A tryptophan on a β-strand was the most distinctive residue of the site studied here, on a limonene-1,2-epoxide hydrolase domain-containing protein from Pseudomonadota. The binder was a nanobody. None of the designs was made or assayed, and both the structures and the effects on binding were computed.

Target sequence: MRQFHLDFGFGKDFRAEFEVVNIAASGNVVPSERVDTFFHTRGGTIVLPVMGTLTIEDGMITVWRDYFDPTDFDRQLASIKR

Starting nanobody: QVQLVESGGGLVQPGGRLRLSCAASGFTFNTYAMQWYRQSPGTERELVAAIFFTGKYTDYGDSVKGRFTISRDNAKTTVYLEMNSLKPEDTATYYCSAESPFRDYWGRGTQVTVSS

Modelled complex:
Amino acid sequence: MRQFHLDFGFGKDFRAEFEVVNIAASGNVVPSERVDTFFHTRGGTIVLPVMGTLTIEDGMITVWRDYFDPTDFDRQLASIKR
Amino acid sequence: QVQLVESGGGLVQPGGRLRLSCAASGFTFNTYAMQWYRQSPGTERELVAAIFFTGKYTDYGDSVKGRFTISRDNAKTTVYLEMNSLKPEDTATYYCSAESPFRDYWGRGTQVTVSS
Repeated sequence: MRQFHLDFGFGKDFRAEFEVVNIAASGNVVPSERVDTFFHTRGGTIVLPVMGTLTIEDGMITVWRDYFDPTDFDRQLASIKR
Repeated sequence: QVQLVESGGGLVQPGGRLRLSCAASGFTFNTYAMQWYRQSPGTERELVAAIFFTGKYTDYGDSVKGRFTISRDNAKTTVYLEMNSLKPEDTATYYCSAESPFRDYWGRGTQVTVSS
């Protein structure tokens, strides 16, 4: 894994961290429950519960699915004052 | 398999416009932030624009702000970059990227050349 605490995409206004709450394996599929936290540089946080799965074939991730509510992200972001 | 395929690059005169597309597959597109990066020979890769999950929030590098627009169509699993008022310094290979906590995915790039 390249980094545990990602600068998620934008670099200017957010720092991101994630915590793996539960993880499992079913053959070459790795489901996980995690919590992703985005820290706004001016203060305030966004917290998203996420369920994800990875499929690993020949040492490579061939399928990656994440499930969370993207409108929850927008709603939390809107509550952070400028 | 995760795949990002850029298209729409080409040769254009200064002041011109282009629209880049990035078709994505193999992941849950609407739960990933998407970015455009560019790189000229001899330079480091530079973030151009970024767009969050729903498309509501975007950000831009200082050198392209006001000229470029990023957008996404989650139903078509495609992200776009509309480039206006192109300058010779915008000449670069443009890459689409998807970022997650676990790893980054990159396309192979599309060339944009701005020259008279």

Residues were numbered sequentially along each chain, without an antibody numbering scheme. In the starting model, the binder's CDR1 and CDR3 met that tryptophan, target W64, while CDR2 reached the helix carrying target F73, D74 and L77. Every swap was made in the binder, and each variant was compared with the parent sequence, meaning the best design up to that point.

The first variant was A33Y, in CDR1, where the alanine had only grazed target F8. Predicted binding was reduced. The complex could not be modelled reliably, possibly because the ring needed more room than was available.

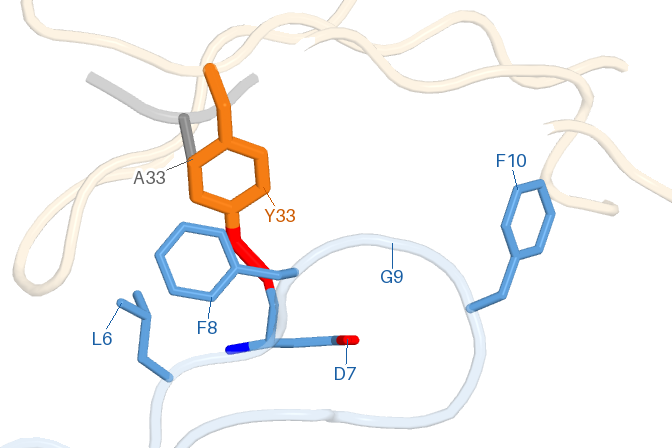
A33Y near target F8, G9 and F10, with the old side chain in gray, the new one in orange and target residues in blue. These views use one predicted model apiece and draw its polar contacts as dashes; the discussion ignores those that don't recur across predictions.

Y32L replaced a CDR1 tyrosine that lay against target W64 and D66 and hydrogen-bonded to both. Predicted affinity was much higher, and this became the parent sequence. The leucine made no persistent contact itself, but binder V2 gained target T62 and V63, and binder A33 gained target F10. Removing the ring may have let the surrounding surface seat better.

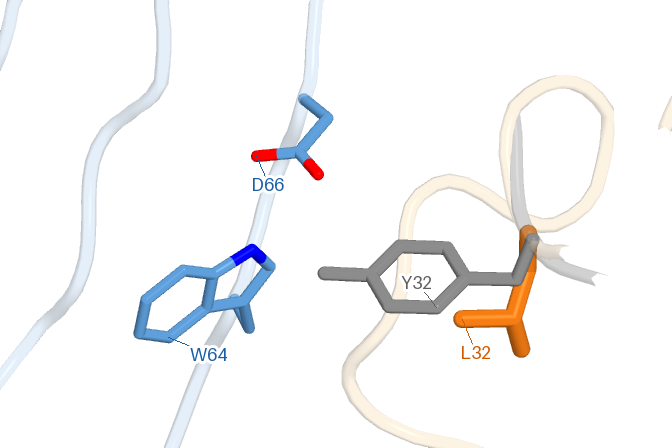
Y32L beside target W64 and D66.

A33Y was tried in this background, where the alanine rested on target F10. The variant ranked worse. The tyrosine reached target F8 and hydrogen-bonded to the G9 backbone, but binder Q35 and L47 lost contacts with target F10 and G11, suggesting that its bulk displaced them.

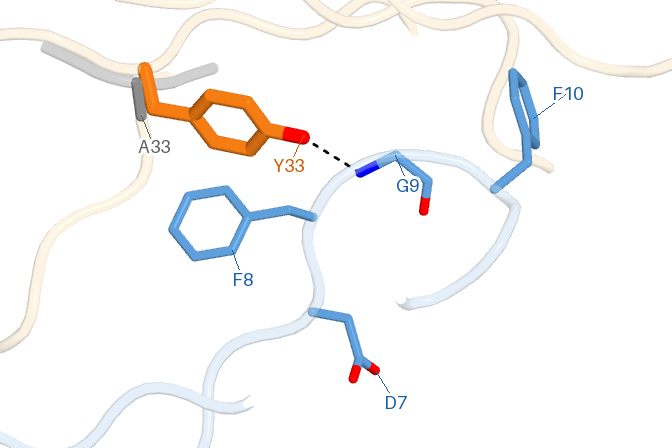
A33Y with target D7, F8, G9 and F10.

R103Q changed a CDR3 arginine that had no lasting contact with the target. Predicted binding was essentially unchanged, and the swap was not kept. The glutamine merely brushed target I61, so the positive charge apparently mattered little.

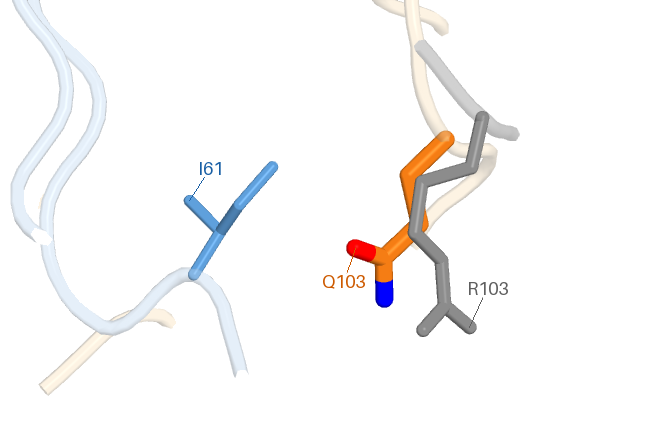
R103Q near target I61.

T28M altered a CDR1 threonine that touched target R65 and hydrogen-bonded to the backbone of W64 and D66. It was expected to be a weaker binder. Methionine lay against target R65 and Y67, but both hydrogen bonds disappeared, as did the backbone pairing of binder V2 with target T62. A short, hydroxyl-bearing side chain probably helped align the binder with this strand.

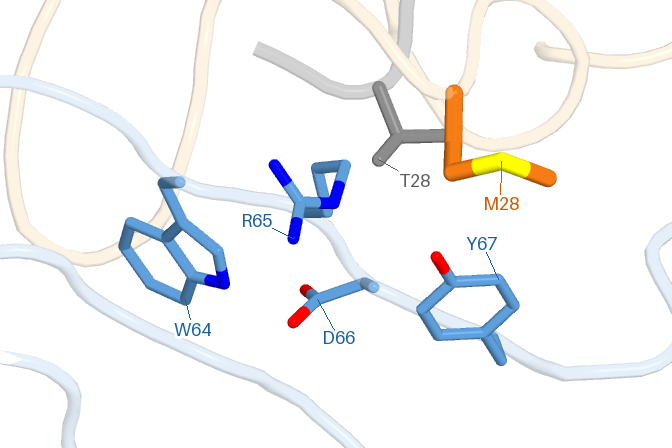
T28M along target W64, R65, D66 and Y67.

F52L was made in CDR2, where the phenylalanine sat among target F10, F14, F38 and F73. Predicted affinity was lower. Leucine retained only F73, and was probably too small to span this aromatic cluster.

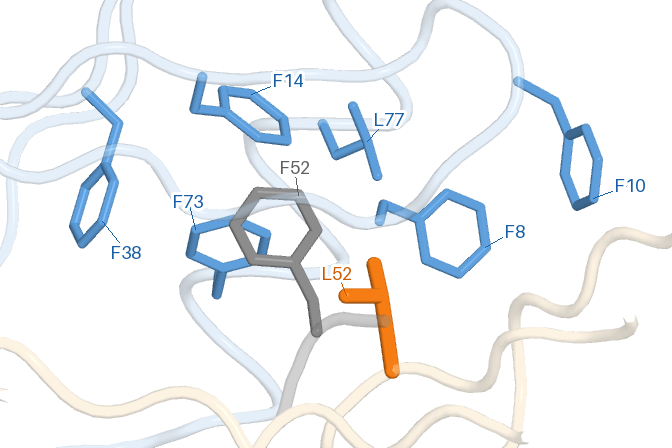
F52L among target F10, F14, F38 and F73.

T54Y replaced a CDR2 threonine that touched target P70, T71 and D74 and hydrogen-bonded to D74. The variant ranked far worse, and no dependable binding mode emerged. A large ring was presumably hard to fit so close to the helix while preserving that bond.

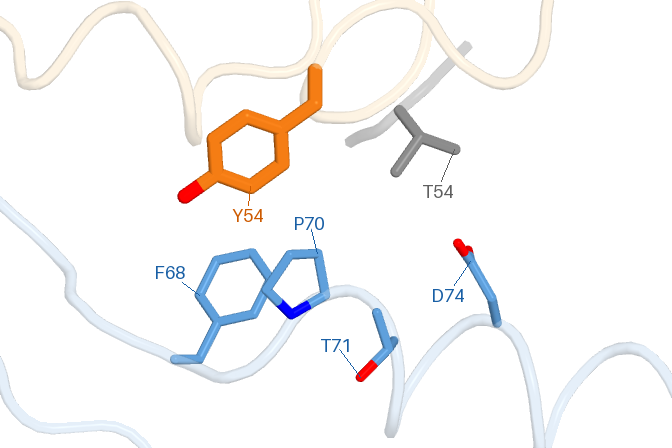
T54Y near target P70, T71 and D74.

T31V changed a CDR1 threonine that contacted target D66 and F68 and hydrogen-bonded to the D66 backbone. Predicted binding was sharply reduced. Valine held no stable contact, and binder Q35 lost target F10 and G11. Because the two side chains are similar in shape, the missing hydroxyl was the likely cause.

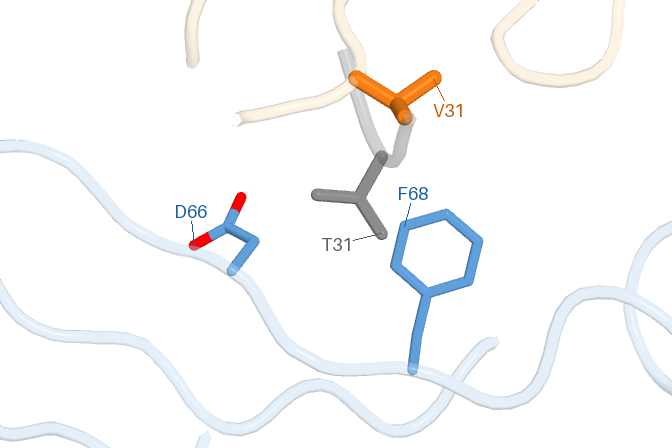
T31V beside target D66 and F68.

F52V+P101Y changed both the phenylalanine in the aromatic cluster and a CDR3 proline that lay against target F18, R34 and W64. The variant was expected to be a much weaker binder. Its placement on the target was uncertain. Shrinking position 52 had already been unfavorable, but the two effects could not be separated here.

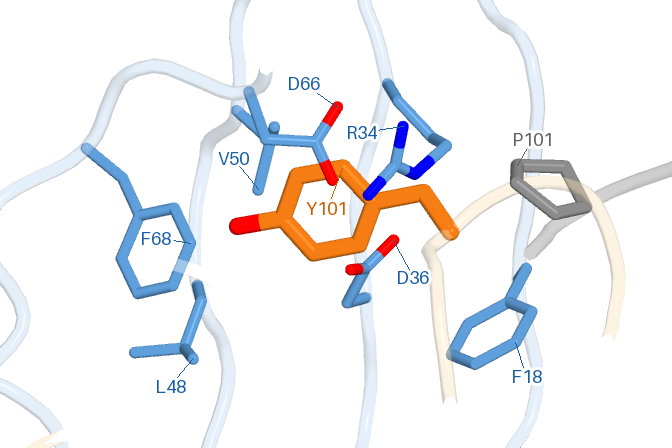
P101Y near target F18, R34 and D36, with the variant laid onto the pose of the parent sequence.

Y57G removed a CDR2 side chain that touched target D13, F14 and L77 and hydrogen-bonded to D13. Predicted affinity was far lower, and the model did not settle on a trustworthy arrangement. Glycine offered no side chain to cover the helix and may also have loosened the binder's backbone.

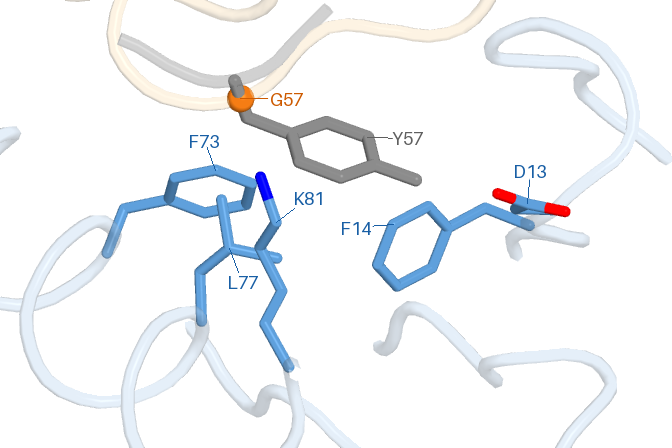
Y57G near target D13, F14, F73 and L77.

E99F replaced a CDR3 glutamate lying against target F8 and F10. Predicted binding was improved, and the swap was carried forward. Phenylalanine kept those neighbors and also reached target A16, F18 and F38. An aromatic ring probably suited this nonpolar patch better than a carboxylate, which is costly to strip of water.

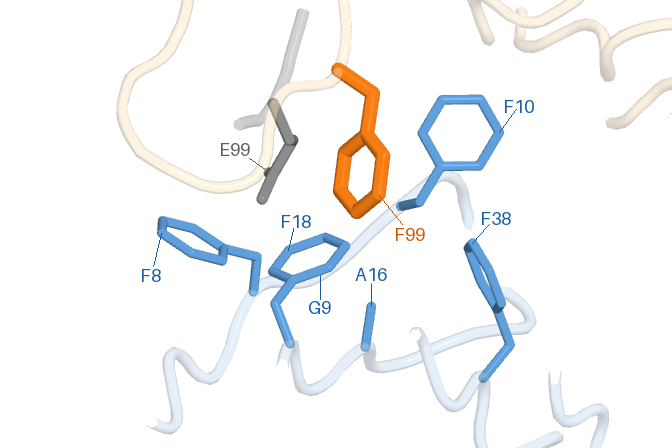
E99F among target F8, F10, A16, F18 and F38.

S100G+R103Q combined two CDR3 swaps, at a serine that skimmed target F8, F18 and W64 and at the arginine, which still had no regular partner. The variant ranked better and became the parent sequence. Glycine made only glancing contacts, glutamine settled against target I61, and binder L32 now met target W64. The earlier neutral result for R103Q hinted that glycine helped the loop adjust, but S100G was never examined alone and the background had changed.

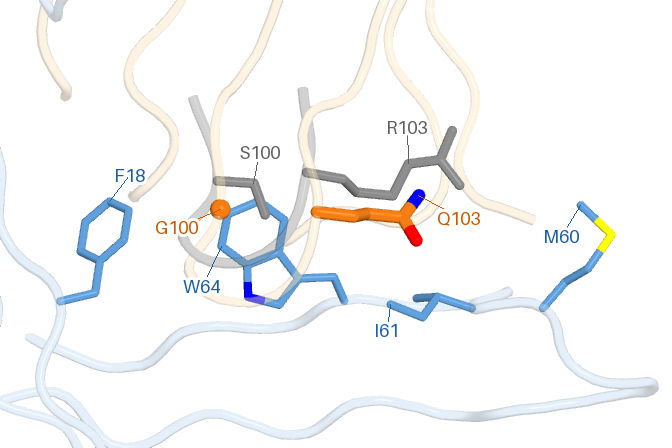
S100G+R103Q near target F18, I61 and W64.

A33Y was then applied to this parent sequence, in which the alanine still touched target F10. Predicted affinity was lower. The tyrosine kept that contact and hydrogen-bonded to the backbone of target F10 and G11, but binder F52 lost F10 and binder Y37 lost target F8. As before, the larger side chain seemed to gain contacts at its neighbors' expense.

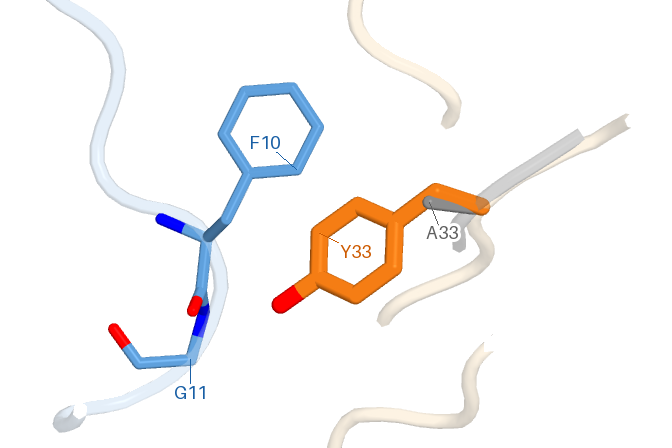
A33Y beside target F10 and G11.

F52L+D59E paired a swap in the aromatic cluster with one at a CDR2 aspartate that touched target K12 and hydrogen-bonded to the backbone of K12 and D13, despite the nearby negative charge of D13. Predicted binding was greatly reduced. The binder shifted, leaving leucine against target L6, F8 and F73, and glutamate against F8 without those hydrogen bonds. Both anchors appeared to be disrupted, although the share due to D59E was unknown.

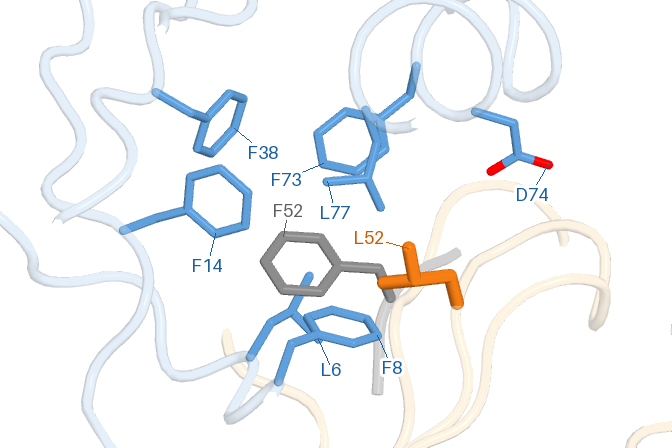
F52L, from F52L+D59E, among target L6, F8, F14, F38 and F73.

Y57N replaced the tyrosine that by now contacted target D13, F14, F73 and L77, with a hydrogen bond to D13. The variant was expected to be a weaker binder. Asparagine hydrogen-bonded to target D74 and kept L77 but lost the rest, including F73. Its polar amide was probably a poor cover for the nonpolar face of the helix.

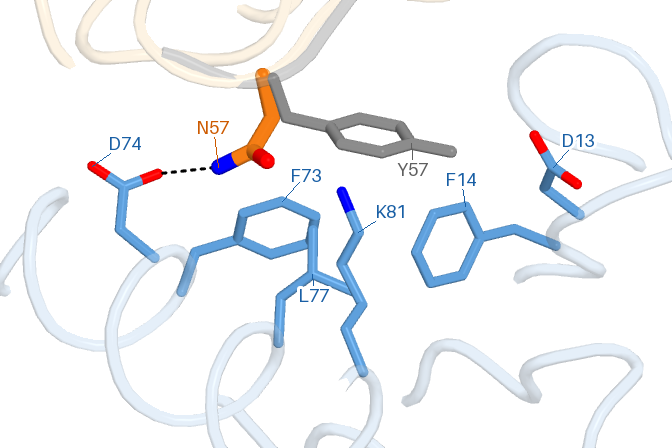
Y57N near target F73, D74 and L77.

Y57T changed the same tyrosine, with the same starting contacts. Predicted affinity was higher, and the swap was retained. Threonine gave up target D13 and F14 but held both F73 and L77, while binder Q35 regained target F10 and G11. Together with the glycine and asparagine variants, this suggested that nonpolar contact with the helix mattered more than the bond to D13, and that a compact side chain could supply it.

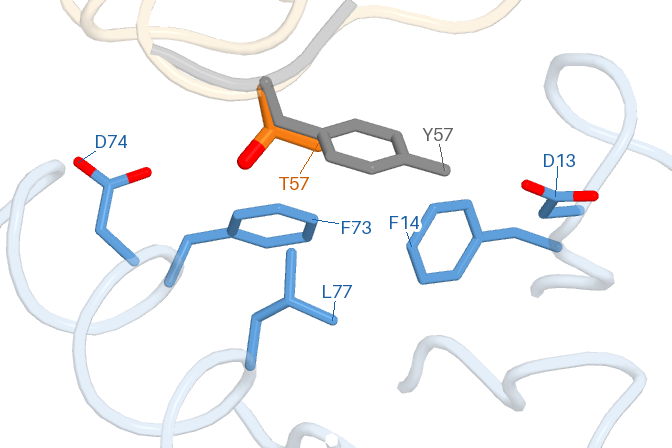
Y57T near target F14, F73 and L77.

P101Y was examined alone, at a proline that now rested against target R34 and W64. The variant ranked worse. Tyrosine contacted target F18, V20 and R34 but not W64. Losing the tryptophan contact, and perhaps the proline's restraint on the loop, apparently outweighed the new contacts.

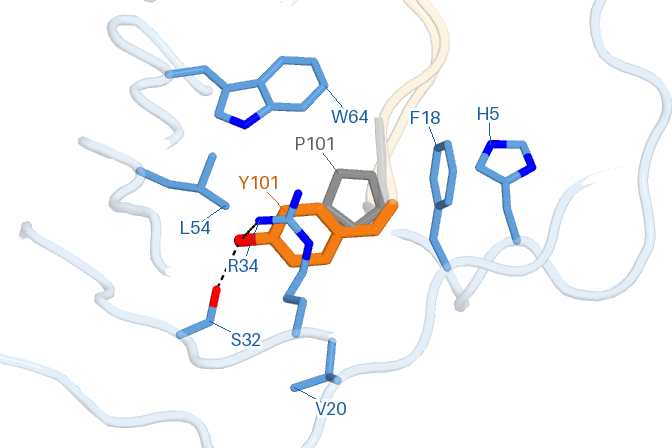
P101Y among target F18, V20, R34 and W64.

The best design overall therefore carried Y32L+Y57T+E99F+S100G+R103Q. It ranked far better than the starting nanobody, and its interface was predicted with confidence.

Final nanobody: QVQLVESGGGLVQPGGRLRLSCAASGFTFNTLAMQWYRQSPGTERELVAAIFFTGKTTDYGDSVKGRFTISRDNAKTTVYLEMNSLKPEDTATYYCSAFGPFQDYWGRGTQVTVSS

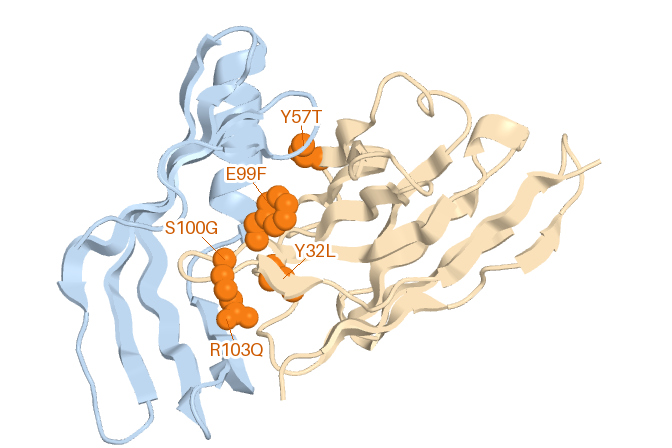
The final complex, with the target in pale blue, the binder in pale orange and the side chains that differ from the start as orange spheres.

Overall, the predictions favored a binder that engaged three parts of this target. Along the target stretch from T62 to D66, they favored backbone pairing through binder V2, G26 and T28, threonines at 28 and 31 to hydrogen-bond with the D66 backbone, and leucine at 32 and proline at 101 against W64. In the target's phenylalanine-rich patch around F8, F10, F14 and F38, they favored phenylalanine at binder positions 52 and 99, with a small alanine at 33. On the target helix, they favored threonine at 54 to bond with D74 and threonine at 57 to cover F73 and L77. Glycine at 100 and glutamine at 103 were supported only as a pair. The predictions argued against tyrosine at 32, 33, 54 or 101, smaller aliphatic residues at 52, glycine or asparagine at 57, a carboxylate at 99, and nonpolar replacements for the threonines at 28 and 31.